# Mutations at the interface of an antibody Fv and an Arm DNA-binding domain

The binder covered a surface of the target that ran from a group of strands, across a loop with exposed hydrophobic side chains, to a glutamate-rich helix. The target was an Arm DNA-binding domain-containing protein from Pseudomonadota, possibly represented here by a single domain.

Target sequence: MNKLNARKVVTIKTPGYHSDGGGLYLQVSPTLSKSWIFKFVRNKKATEIGLGSFVDISLEVAREQASEYRKL

Starting antibody Fv: VH: QVQLQQSGAELAKPGASVNLSCKASGYDFLLQPMHWVKQRPGQGLEWIGYIIPLIGRASYNQQFKDKATLTADKSSSTAYMQLSRLTYEDSSVYYCARLVFDFDKNINALDVWGTGTTVTVSS VL: DVLMTQIPLSLPVSLGDQASISCRSSQNPDDNNVYIEREWYLQKPGQSPKLLIYKVSNRASGVPDRFSGSGSGTDFTLKISRVEAEDLGVYYCFQRSESGKTFGSGTKLEIK

Structure prediction before any mutation:
């Protein structure tokens, strides 16, 4: 858990999924937009949902959202 | 048909507080941030802040941090904004606006706005 | 502190004219390595704002193709290829970043 930090989230340019642990990822698009993704397994199937964009959702807030989703 | 229904006009005296409501329908209220925006008569838009209903966490424009308090009631799909210690400068129309975030449709913006609530502060 | 300068403040036109509205941000995403979202909103008289453009250049649902957005660096622009009566009102740019969310001052599009 907590593999990312606030400075790294701001500066990452590499497209792809960057794990924070516990199912939370920062997804960086080829156009360098940044989105929070929560991945989990449901009915033996990998599932992901978007938690929001980095412009609106900080790392700390994304972690809180992910924590709430883990309880479900 | 996403809709945001805002509470009716408020008339208040200086120093009082008012509580504005924004009832959401037609989408999953918990998943999308709710933003609030101020517009003084005949003037432009000012961003106040947002709330994330799922976790009850709000973020504020620094100018409004001591003025506005944002909350959400999950069971009624309603966001609230309390304005405290009202002054004449708080006389404005206040909008709620949903921020849609949809990764598959590549949209991230304030796509639905409420009709606004007029607050008038007068002696 | 992001400063947003929107020009012009008033834009009188004749119907059928081309119109251009610009915003300049003190924050340059290319220079500061900052992820930014940029949008345009139209507020018609007596109405709430409505989304026109998101992610610099994408038209919202139901927005005619005479509206186009562009921009790079500190500047972004909304263009209307042929102004119609339904386009009149006040246009606001909006920039969102991790550090702030700022509206432009508005541009009133009105008939000469």
């Amino acid at each position: 858990m907590n593999k990312l930090n606030a400075r790294k989230v701001v500066t990452i340019k590499t497209p792809g999924y960057h794990s924070d642990g516990g199912g939370l990822y920062l997804q960086v698009s080829p156009t360098l937009s940044k989105s929070w993704i929560f991945k989990f397994v449901r009915n033996k199937k990998a599932t992901e949902i978007g938690l929001g964009s980095f412009v609106d959702i900080s790392l700390e807030v994304a972690r809180e959202q992910a924590s709430e989703y883990r309880k479900l | 048909q996403v809709q945001l229904q805002q509470s009716g006009a408020e008339l208040a005296k200086p120093g009082a507080s008012v509580n504005l409501s924004c009832k959401a329908s037609g989408y999953d209220f918990l998943l999308q941030p709710m933003h609030w925006v101020k517009q003084r008569p005949g003037q432009g838009l000012e961003w106040i802040g947002y709330i994330i209903p799922l976790i009850g966490r709000a973020s504020y424009n620094q100018q409004f941090k001591d003025k506005a308090t944002l909350t959400a009631d999950k069971s009624s799909s309603t966001a609230y904004m309390q304005l405290s210690r009202l002054t004449y400068e708080d006389s404005s129309v206040y909008y709620c606006a949903r921020l849609v975030f949809d990764f598959d449709k590549n949209i991230n913006a304030l796509d639905v706005w409420g009709t606004g609530t007029t607050v008038t502060v007068s002696s | 502190d992001v400063l947003m300068t929107q020009i012009p403040l008033s834009l009188p036109v004749s119907l059928g004219d081309q119109a251009s509205i610009s915003c300049r941000s003190s924050q340059n995403p290319d220079d500061n390595n900052v992820y930014i979202e940029r949008e345009w909103y139209l507020q018609k008289p007596g109405q709430s704002p409505k989304l026109l453009i998101y992610k610099v250049s994408n038209r919202a649902s139901g927005v005619p193709d005479r509206f186009s957005g562009s921009g790079s660096g500190t500047d972004f622009t909304l263009k209307i290829s042929r102004v119609e009566a339904e386009d009149l009102g006040v246009y606001y740019c909006f920039q969102r970043s991790e550090s702030g969310k700022t509206f432009g001052s508005g541009t009133k599009l009105e008939i000469k």

Binding was never measured, and all structures and outcomes came from a structure prediction model. Binder residues carry the label VH or VL, and unlabelled residues belong to the target. Numbering is sequential along each chain. Each trial was built on, and compared with, the best design so far.

## 1. VH Phe101→His

VH Phe101, in CDR-H3, lay against Ser35, Gly50, Gly52 and Ser53. Predicted affinity rose when it became histidine, and the mutation was carried forward. The new ring kept all but the Gly50 contact and hydrogen-bonded to Ser35, while VL Lys101 gained a salt bridge with Asp56. A smaller, polar ring probably suited this patch of serine hydroxyls and exposed backbone.

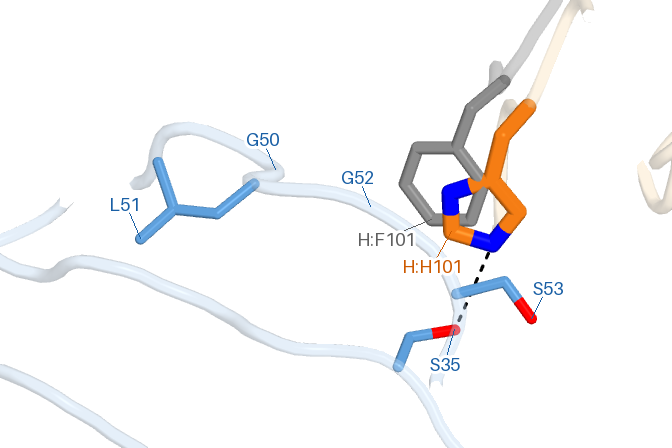
VH Phe101→His near Ser35, Gly52 and Ser53, with the old side chain in gray, the new one in orange and target residues in blue. The close-ups each come from a single predicted structure, whose polar contacts are dashed; the description keeps to bonds found in a majority of the models.

## 2. VH Ile52→Asp

In CDR-H2, VH Ile52 packed against Ile57 and Gln65. With aspartate there, predicted affinity fell sharply, and the mutation was dropped. The aspartate hydrogen-bonded to Gln65 but lost Ile57, and the bond from VH Asn108 to Ser53 disappeared. One new hydrogen bond was unlikely to repay the cost of placing a charge at a hydrophobic contact.

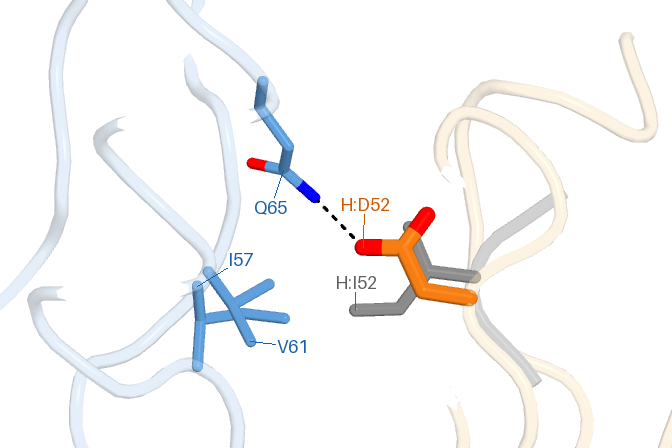
VH Ile52→Asp beside Ile57, Val61 and Gln65.

## 3. VL Arg96→Gly

VL Arg96, in CDR-L3, formed a salt bridge with Asp56. Replacing it with glycine left predicted affinity about the same, and arginine was retained. Glycine only grazed Val55, and VH Phe103 moved from Gln27 to Ile37 and Gly50. The salt bridge apparently contributed little, or the rearrangement made up for its loss.

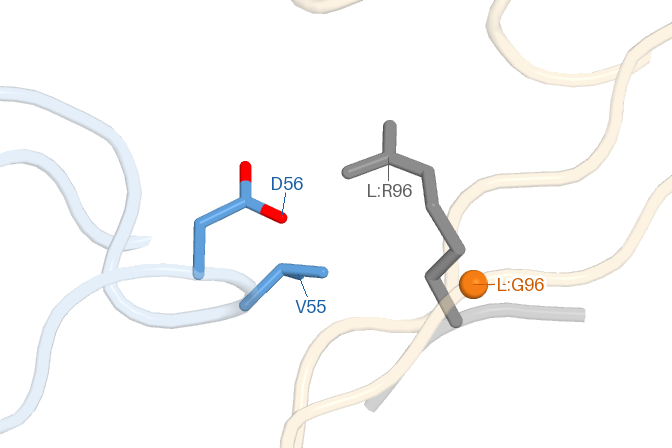
VL Arg96→Gly with Val55 and Asp56.

## 4. VL Tyr35→Trp and VL Ser97→Ile

VL Tyr35, in CDR-L1, touched Ser33, Lys34, Phe54 and Val55 and hydrogen-bonded to Ser53, whereas VL Ser97 in CDR-L3 scarcely reached Val55. Predicted affinity fell, and neither mutation was kept. Tryptophan gained Leu32 but lost Val55 and the Ser53 bond, while isoleucine remained peripheral. The larger ring may have fitted poorly, although the two effects were not separated.

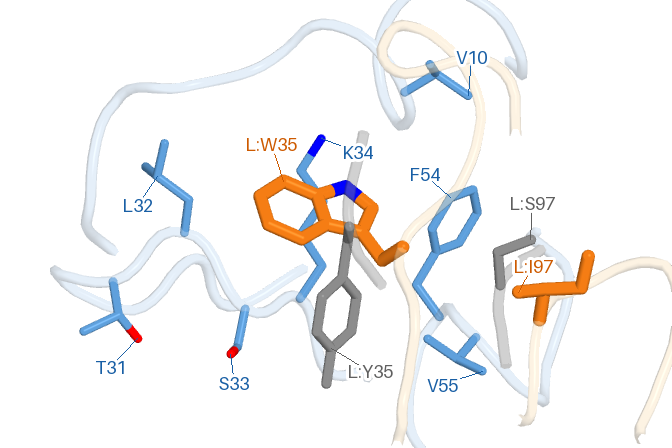
VL Tyr35→Trp and VL Ser97→Ile near Leu32, Ser33, Lys34, Phe54 and Val55.

## 5. VH Arg57→Ala

From CDR-H2, VH Arg57 made salt bridges with Glu60 and Glu64 and rested on Val61. Truncation to alanine brought a large fall in predicted affinity and was rejected. The binder could no longer be placed reliably on the target, so no new contacts could be assigned. The arginine probably anchored the Fv to the acidic helix.

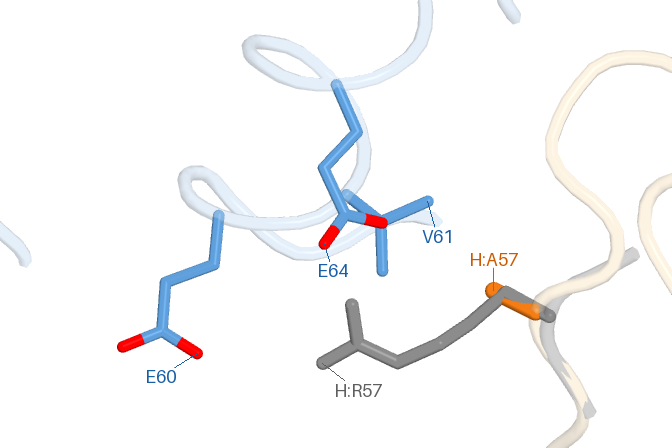
VH Arg57→Ala with Glu60, Val61 and Glu64.

## 6. VH Phe103→Tyr and VL Tyr35→Asn

VH Phe103, in CDR-H3, contacted Gln27, and VL Tyr35 spanned Ser33, Lys34 and the loop from Ser53 to Val55. Predicted affinity rose, and both mutations joined the best design so far. VH Tyr103 lay against Ile37, Glu48 and Gly50 and hydrogen-bonded to Glu48, while VL Asn35 made a smaller contact centred on Phe54. The added hydroxyl, reduced bulk in CDR-L1, or both could have been responsible.

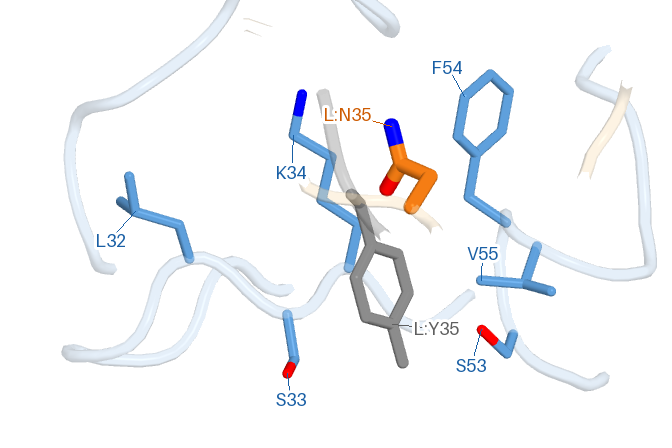
VL Tyr35→Asn near Ser33, Lys34, Ser53, Phe54 and Val55.

## 7. VH Tyr103→Pro and VL Ser97→Val

VH Tyr103 engaged Ile37, Glu48 and Gly50, and VL Ser97 sat at the edge of Val55. Predicted affinity held about level, and the pair was not adopted. Proline touched Ile37, Ile49 and Gly50, and valine added little contact. VH His101 exchanged its Ser35 hydrogen bond for bonds to the backbone of Leu51 and Gly52. The lost Glu48 bond therefore seemed dispensable or replaceable.

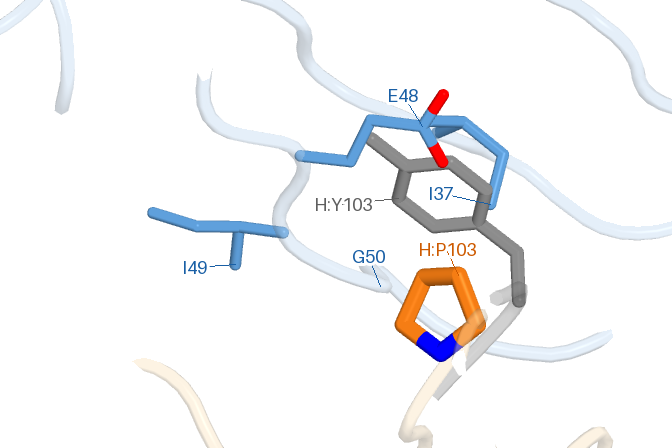
VH Tyr103→Pro near Ile37, Glu48, Ile49 and Gly50, with the old binder laid onto the new pose.

## 8. VH Ile55→Leu and VL Glu37→Tyr

VH Ile55, in CDR-H2, lay along Glu64, Gln65 and Glu68, and VL Glu37 in CDR-L1 touched Val55. Predicted affinity fell steeply, so both mutations were discarded. Leucine kept the same partners, and tyrosine reached Ser53 as well as Val55. However, VH His101 lost its packing against Ser35 and Ser53, and VH Leu54 lost Tyr69. The bulky tyrosine may have crowded CDR-H3, but an effect of leucine could not be excluded.

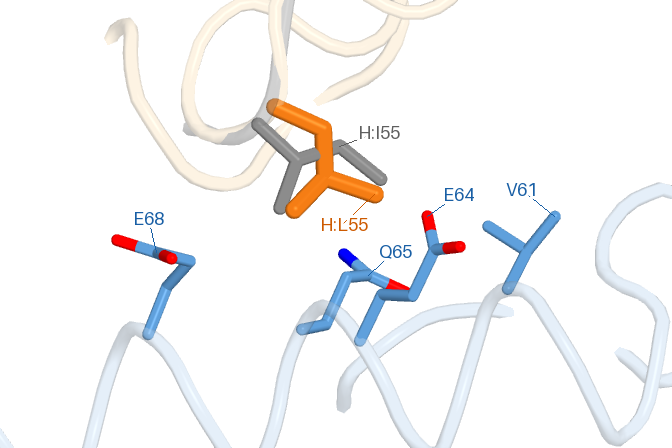
VH Ile55→Leu beside Glu64, Gln65 and Glu68.

## 9. VH Ile55→Thr

This trial changed VH Ile55 alone, at its contact with Glu64, Gln65 and Glu68. Predicted affinity was essentially unchanged, and isoleucine stayed. Threonine, also branched at the beta carbon, retained Glu64 and Gln65 but lost Glu68. The position apparently did not need a fully hydrophobic side chain.

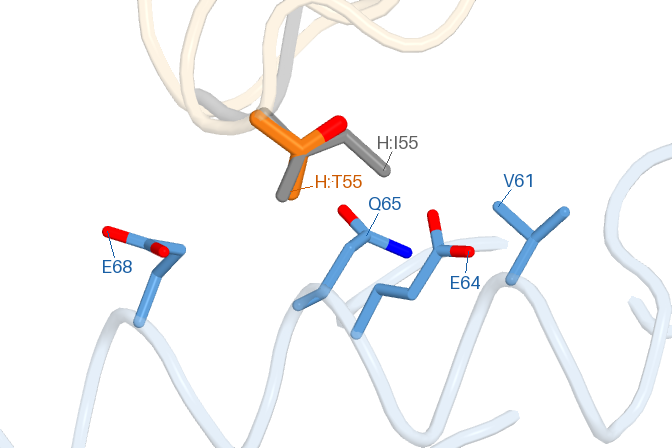
VH Ile55→Thr with Val61, Glu64, Gln65 and Glu68.

## 10. VH Leu31→Ile

VH Leu31, in CDR-H1, rested on Tyr69. Isoleucine made no clear difference to predicted affinity and was not kept. It also met Tyr69, which suggested that either aliphatic shape could cover this ring.

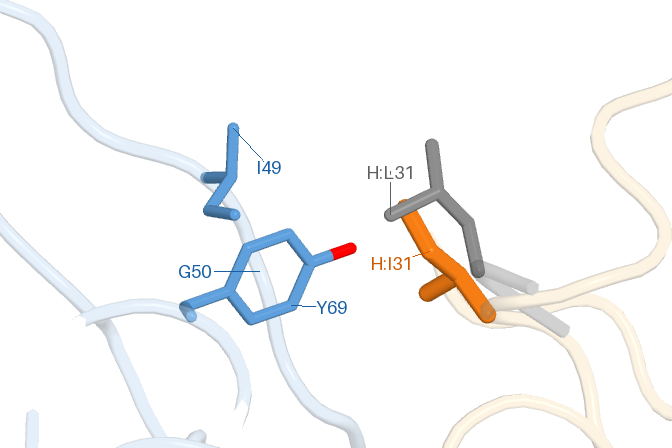
VH Leu31→Ile near Ile49, Gly50 and Tyr69.

## 11. VL Glu98→Pro

In the best design so far, VL Glu98 of CDR-L3 made only glancing contact with Phe54 and Val55. With proline, predicted affinity rose, and the mutation was carried forward. Proline packed against both residues, and VH Tyr50 gained contact with Ile57. A nonpolar ring probably matched this hydrophobic patch better than a carboxylate did, and it may also have stiffened CDR-L3.

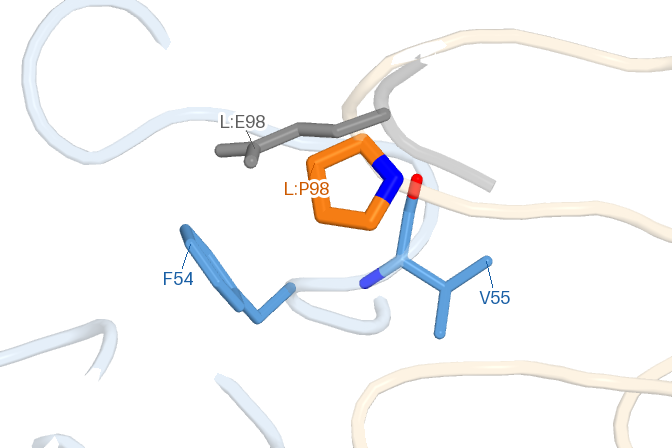
VL Glu98→Pro beside Phe54 and Val55.

## 12. VH Ile55→His and VH Arg57→Met

VH Ile55 contacted Glu64, Gln65 and Glu68, while VH Arg57 paired with Glu60 and Glu64. Predicted affinity fell, and the original residues were retained. Histidine touched Glu64 and Gln65, and methionine lay against Val61 and Glu64 without salt bridges. Given trial 5, the missing positive charge was the likelier cause, though histidine may have contributed.

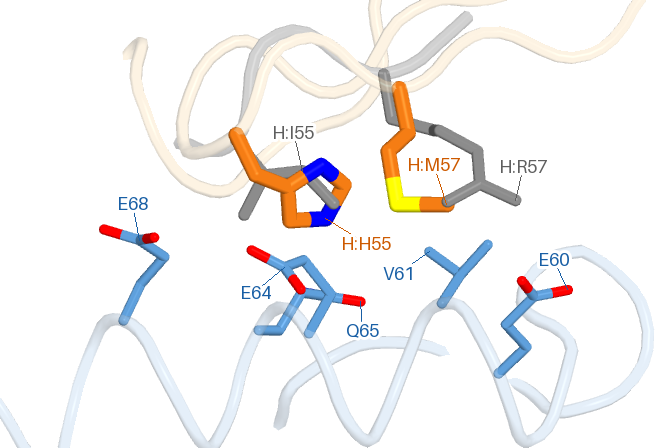
VH Ile55→His and VH Arg57→Met along Glu60, Val61, Glu64, Gln65 and Glu68.

## 13. VH Ile52→Val and VH Leu54→Ile

VH Ile52 touched Ile57 and Gln65, and its CDR-H2 neighbour VH Leu54 touched Gln65, Glu68 and Tyr69. Predicted affinity hardly moved, and neither mutation was adopted. Valine lost Ile57, whereas isoleucine preserved the leucine's contacts. This suggested that the fall in trial 2 owed more to the aspartate's charge than to losing Ile57.

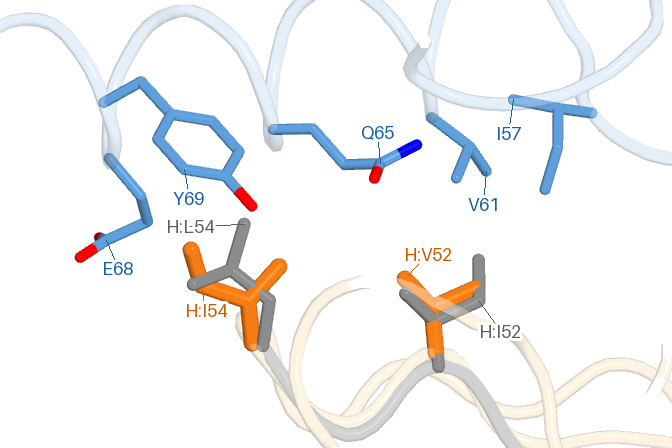
VH Ile52→Val and VH Leu54→Ile near Ile57, Gln65, Glu68 and Tyr69.

## 14. VH Tyr103→Phe and VL Arg96→Ser

VH Tyr103 covered Ile37 and Gly50 and hydrogen-bonded to Glu48, and VL Arg96 paired with Asp56. Predicted affinity remained similar, and the best design so far stood. Phenylalanine kept Ile37 and Gly50 without the Glu48 bond, serine only brushed Val55, and VH Asn108 switched its hydrogen bond from Ser53 to Asp56. This tolerance pointed to VL Asn35 as the source of the rise in trial 6, although the accompanying serine left that uncertain.

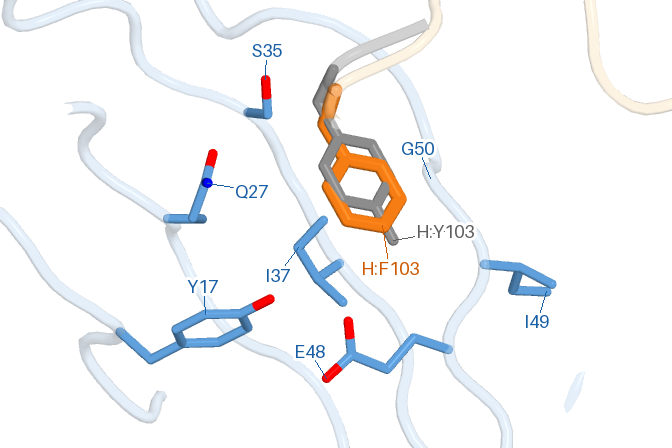
VH Tyr103→Phe with Gln27, Ile37, Glu48 and Gly50.

## 15. VH Leu99→Glu

VH Leu99, in CDR-H3, lay just within reach of Asp56. Predicted affinity fell with glutamate, which was rejected. The new carboxylate sat close to that of Asp56, while VH His101 lost Ser35 and VH Tyr103 lost Gly50. Repulsion between the like charges probably unsettled CDR-H3.

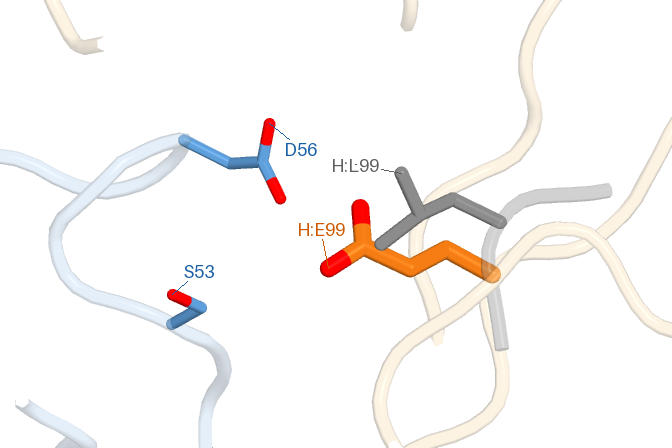
VH Leu99→Glu beside Ser53 and Asp56.

## 16. VH Leu54→Tyr and VL Arg96→Val

VH Leu54 sat against Gln65, Glu68 and Tyr69, and VL Arg96 formed its salt bridge with Asp56. A large fall in predicted affinity followed, and both mutations were dropped. The binder shifted, bringing tyrosine against Phe40, Tyr69 and Leu72 and valine against Asp56. VH Asp28 gained a salt bridge with Arg42, but VH Tyr50 lost its bond to the Asp56 backbone, and both it and VH Ile52 left Ile57. Because glycine and serine had been tolerated in place of VL Arg96, the tyrosine's bulk was the more plausible cause, though it was not tested alone.

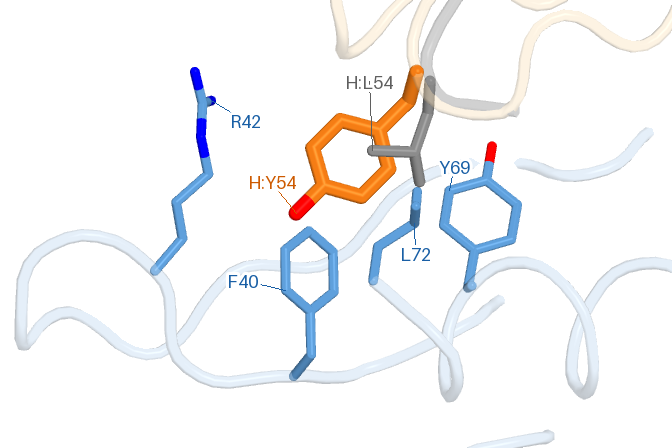
VH Leu54→Tyr near Phe40, Arg42, Tyr69 and Leu72, with the old binder laid onto the new pose.

## 17. VL Val34→Phe

VL Val34, in CDR-L1, touched Leu32. Predicted affinity stayed about the same with phenylalanine, and valine was retained. The ring kept Leu32 and reached Lys13, while VH Tyr50 lost Ile57. The added contact may have been too peripheral to matter, or offset by that loss.

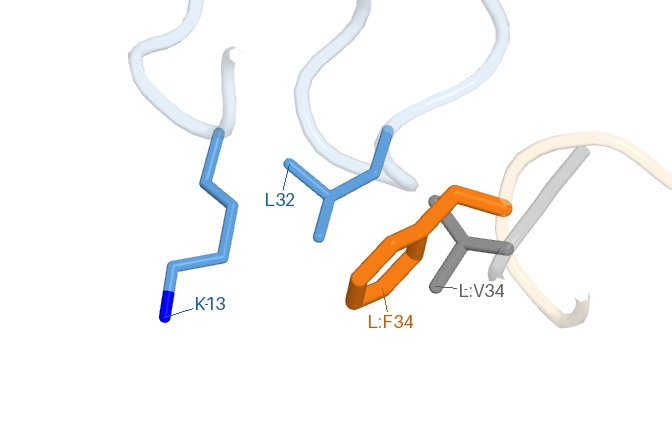
VL Val34→Phe with Lys13 and Leu32.

## The resulting design and the target's preferences

The best design overall came from trial 11 and carried VH Phe101→His, VH Phe103→Tyr, VL Tyr35→Asn and VL Glu98→Pro. Its predicted affinity was far above that of the starting Fv, and its interface was modelled with confidence.

Final Fv: VH: QVQLQQSGAELAKPGASVNLSCKASGYDFLLQPMHWVKQRPGQGLEWIGYIIPLIGRASYNQQFKDKATLTADKSSSTAYMQLSRLTYEDSSVYYCARLVHDYDKNINALDVWGTGTTVTVSS VL: DVLMTQIPLSLPVSLGDQASISCRSSQNPDDNNVNIEREWYLQKPGQSPKLLIYKVSNRASGVPDRFSGSGSGTDFTLKISRVEAEDLGVYYCFQRSPSGKTFGSGTKLEIK

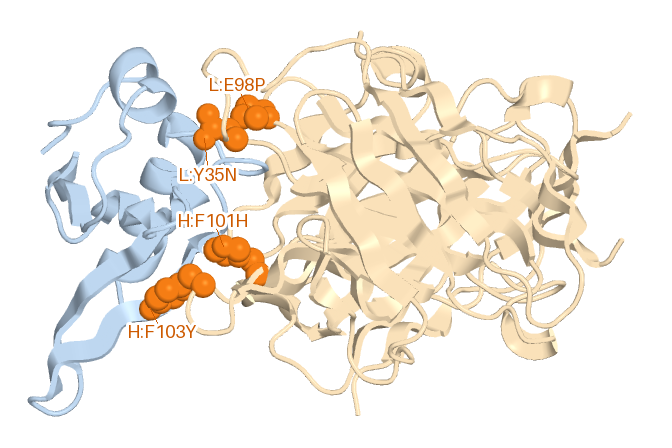
The final complex, with the target in pale blue, the binder in pale orange and side chains that differ from the start as orange spheres.

Along the helix, the predictions favored a positive charge at VH 57, facing Glu60 and Glu64, and modest aliphatic side chains at VH 52 and VH 54, against Ile57, Gln65 and Tyr69. VH 31 accepted leucine or isoleucine, and VH 55 accepted isoleucine or threonine.

Over the strands and loop, they favored a hydrogen-bonding ring at VH 101 and proline at VL 98, against Phe54 and Val55. Asparagine at VL 35 was favored together with tyrosine at VH 103, although phenylalanine and proline also covered Ile37 and Gly50 in designs of similar predicted affinity. VH Tyr50 and VH Asn108 supplied hydrogen bonds to the loop but were never varied, and the salt bridge from VL Arg96 appeared optional.

The predictions argued against removing VH Arg57 and against acidic side chains at VH 52 or VH 99. They also disfavored designs with tyrosine at VH 54 or VL 37, or tryptophan at VL 35, although each of these bulky rings was tested only alongside a second mutation.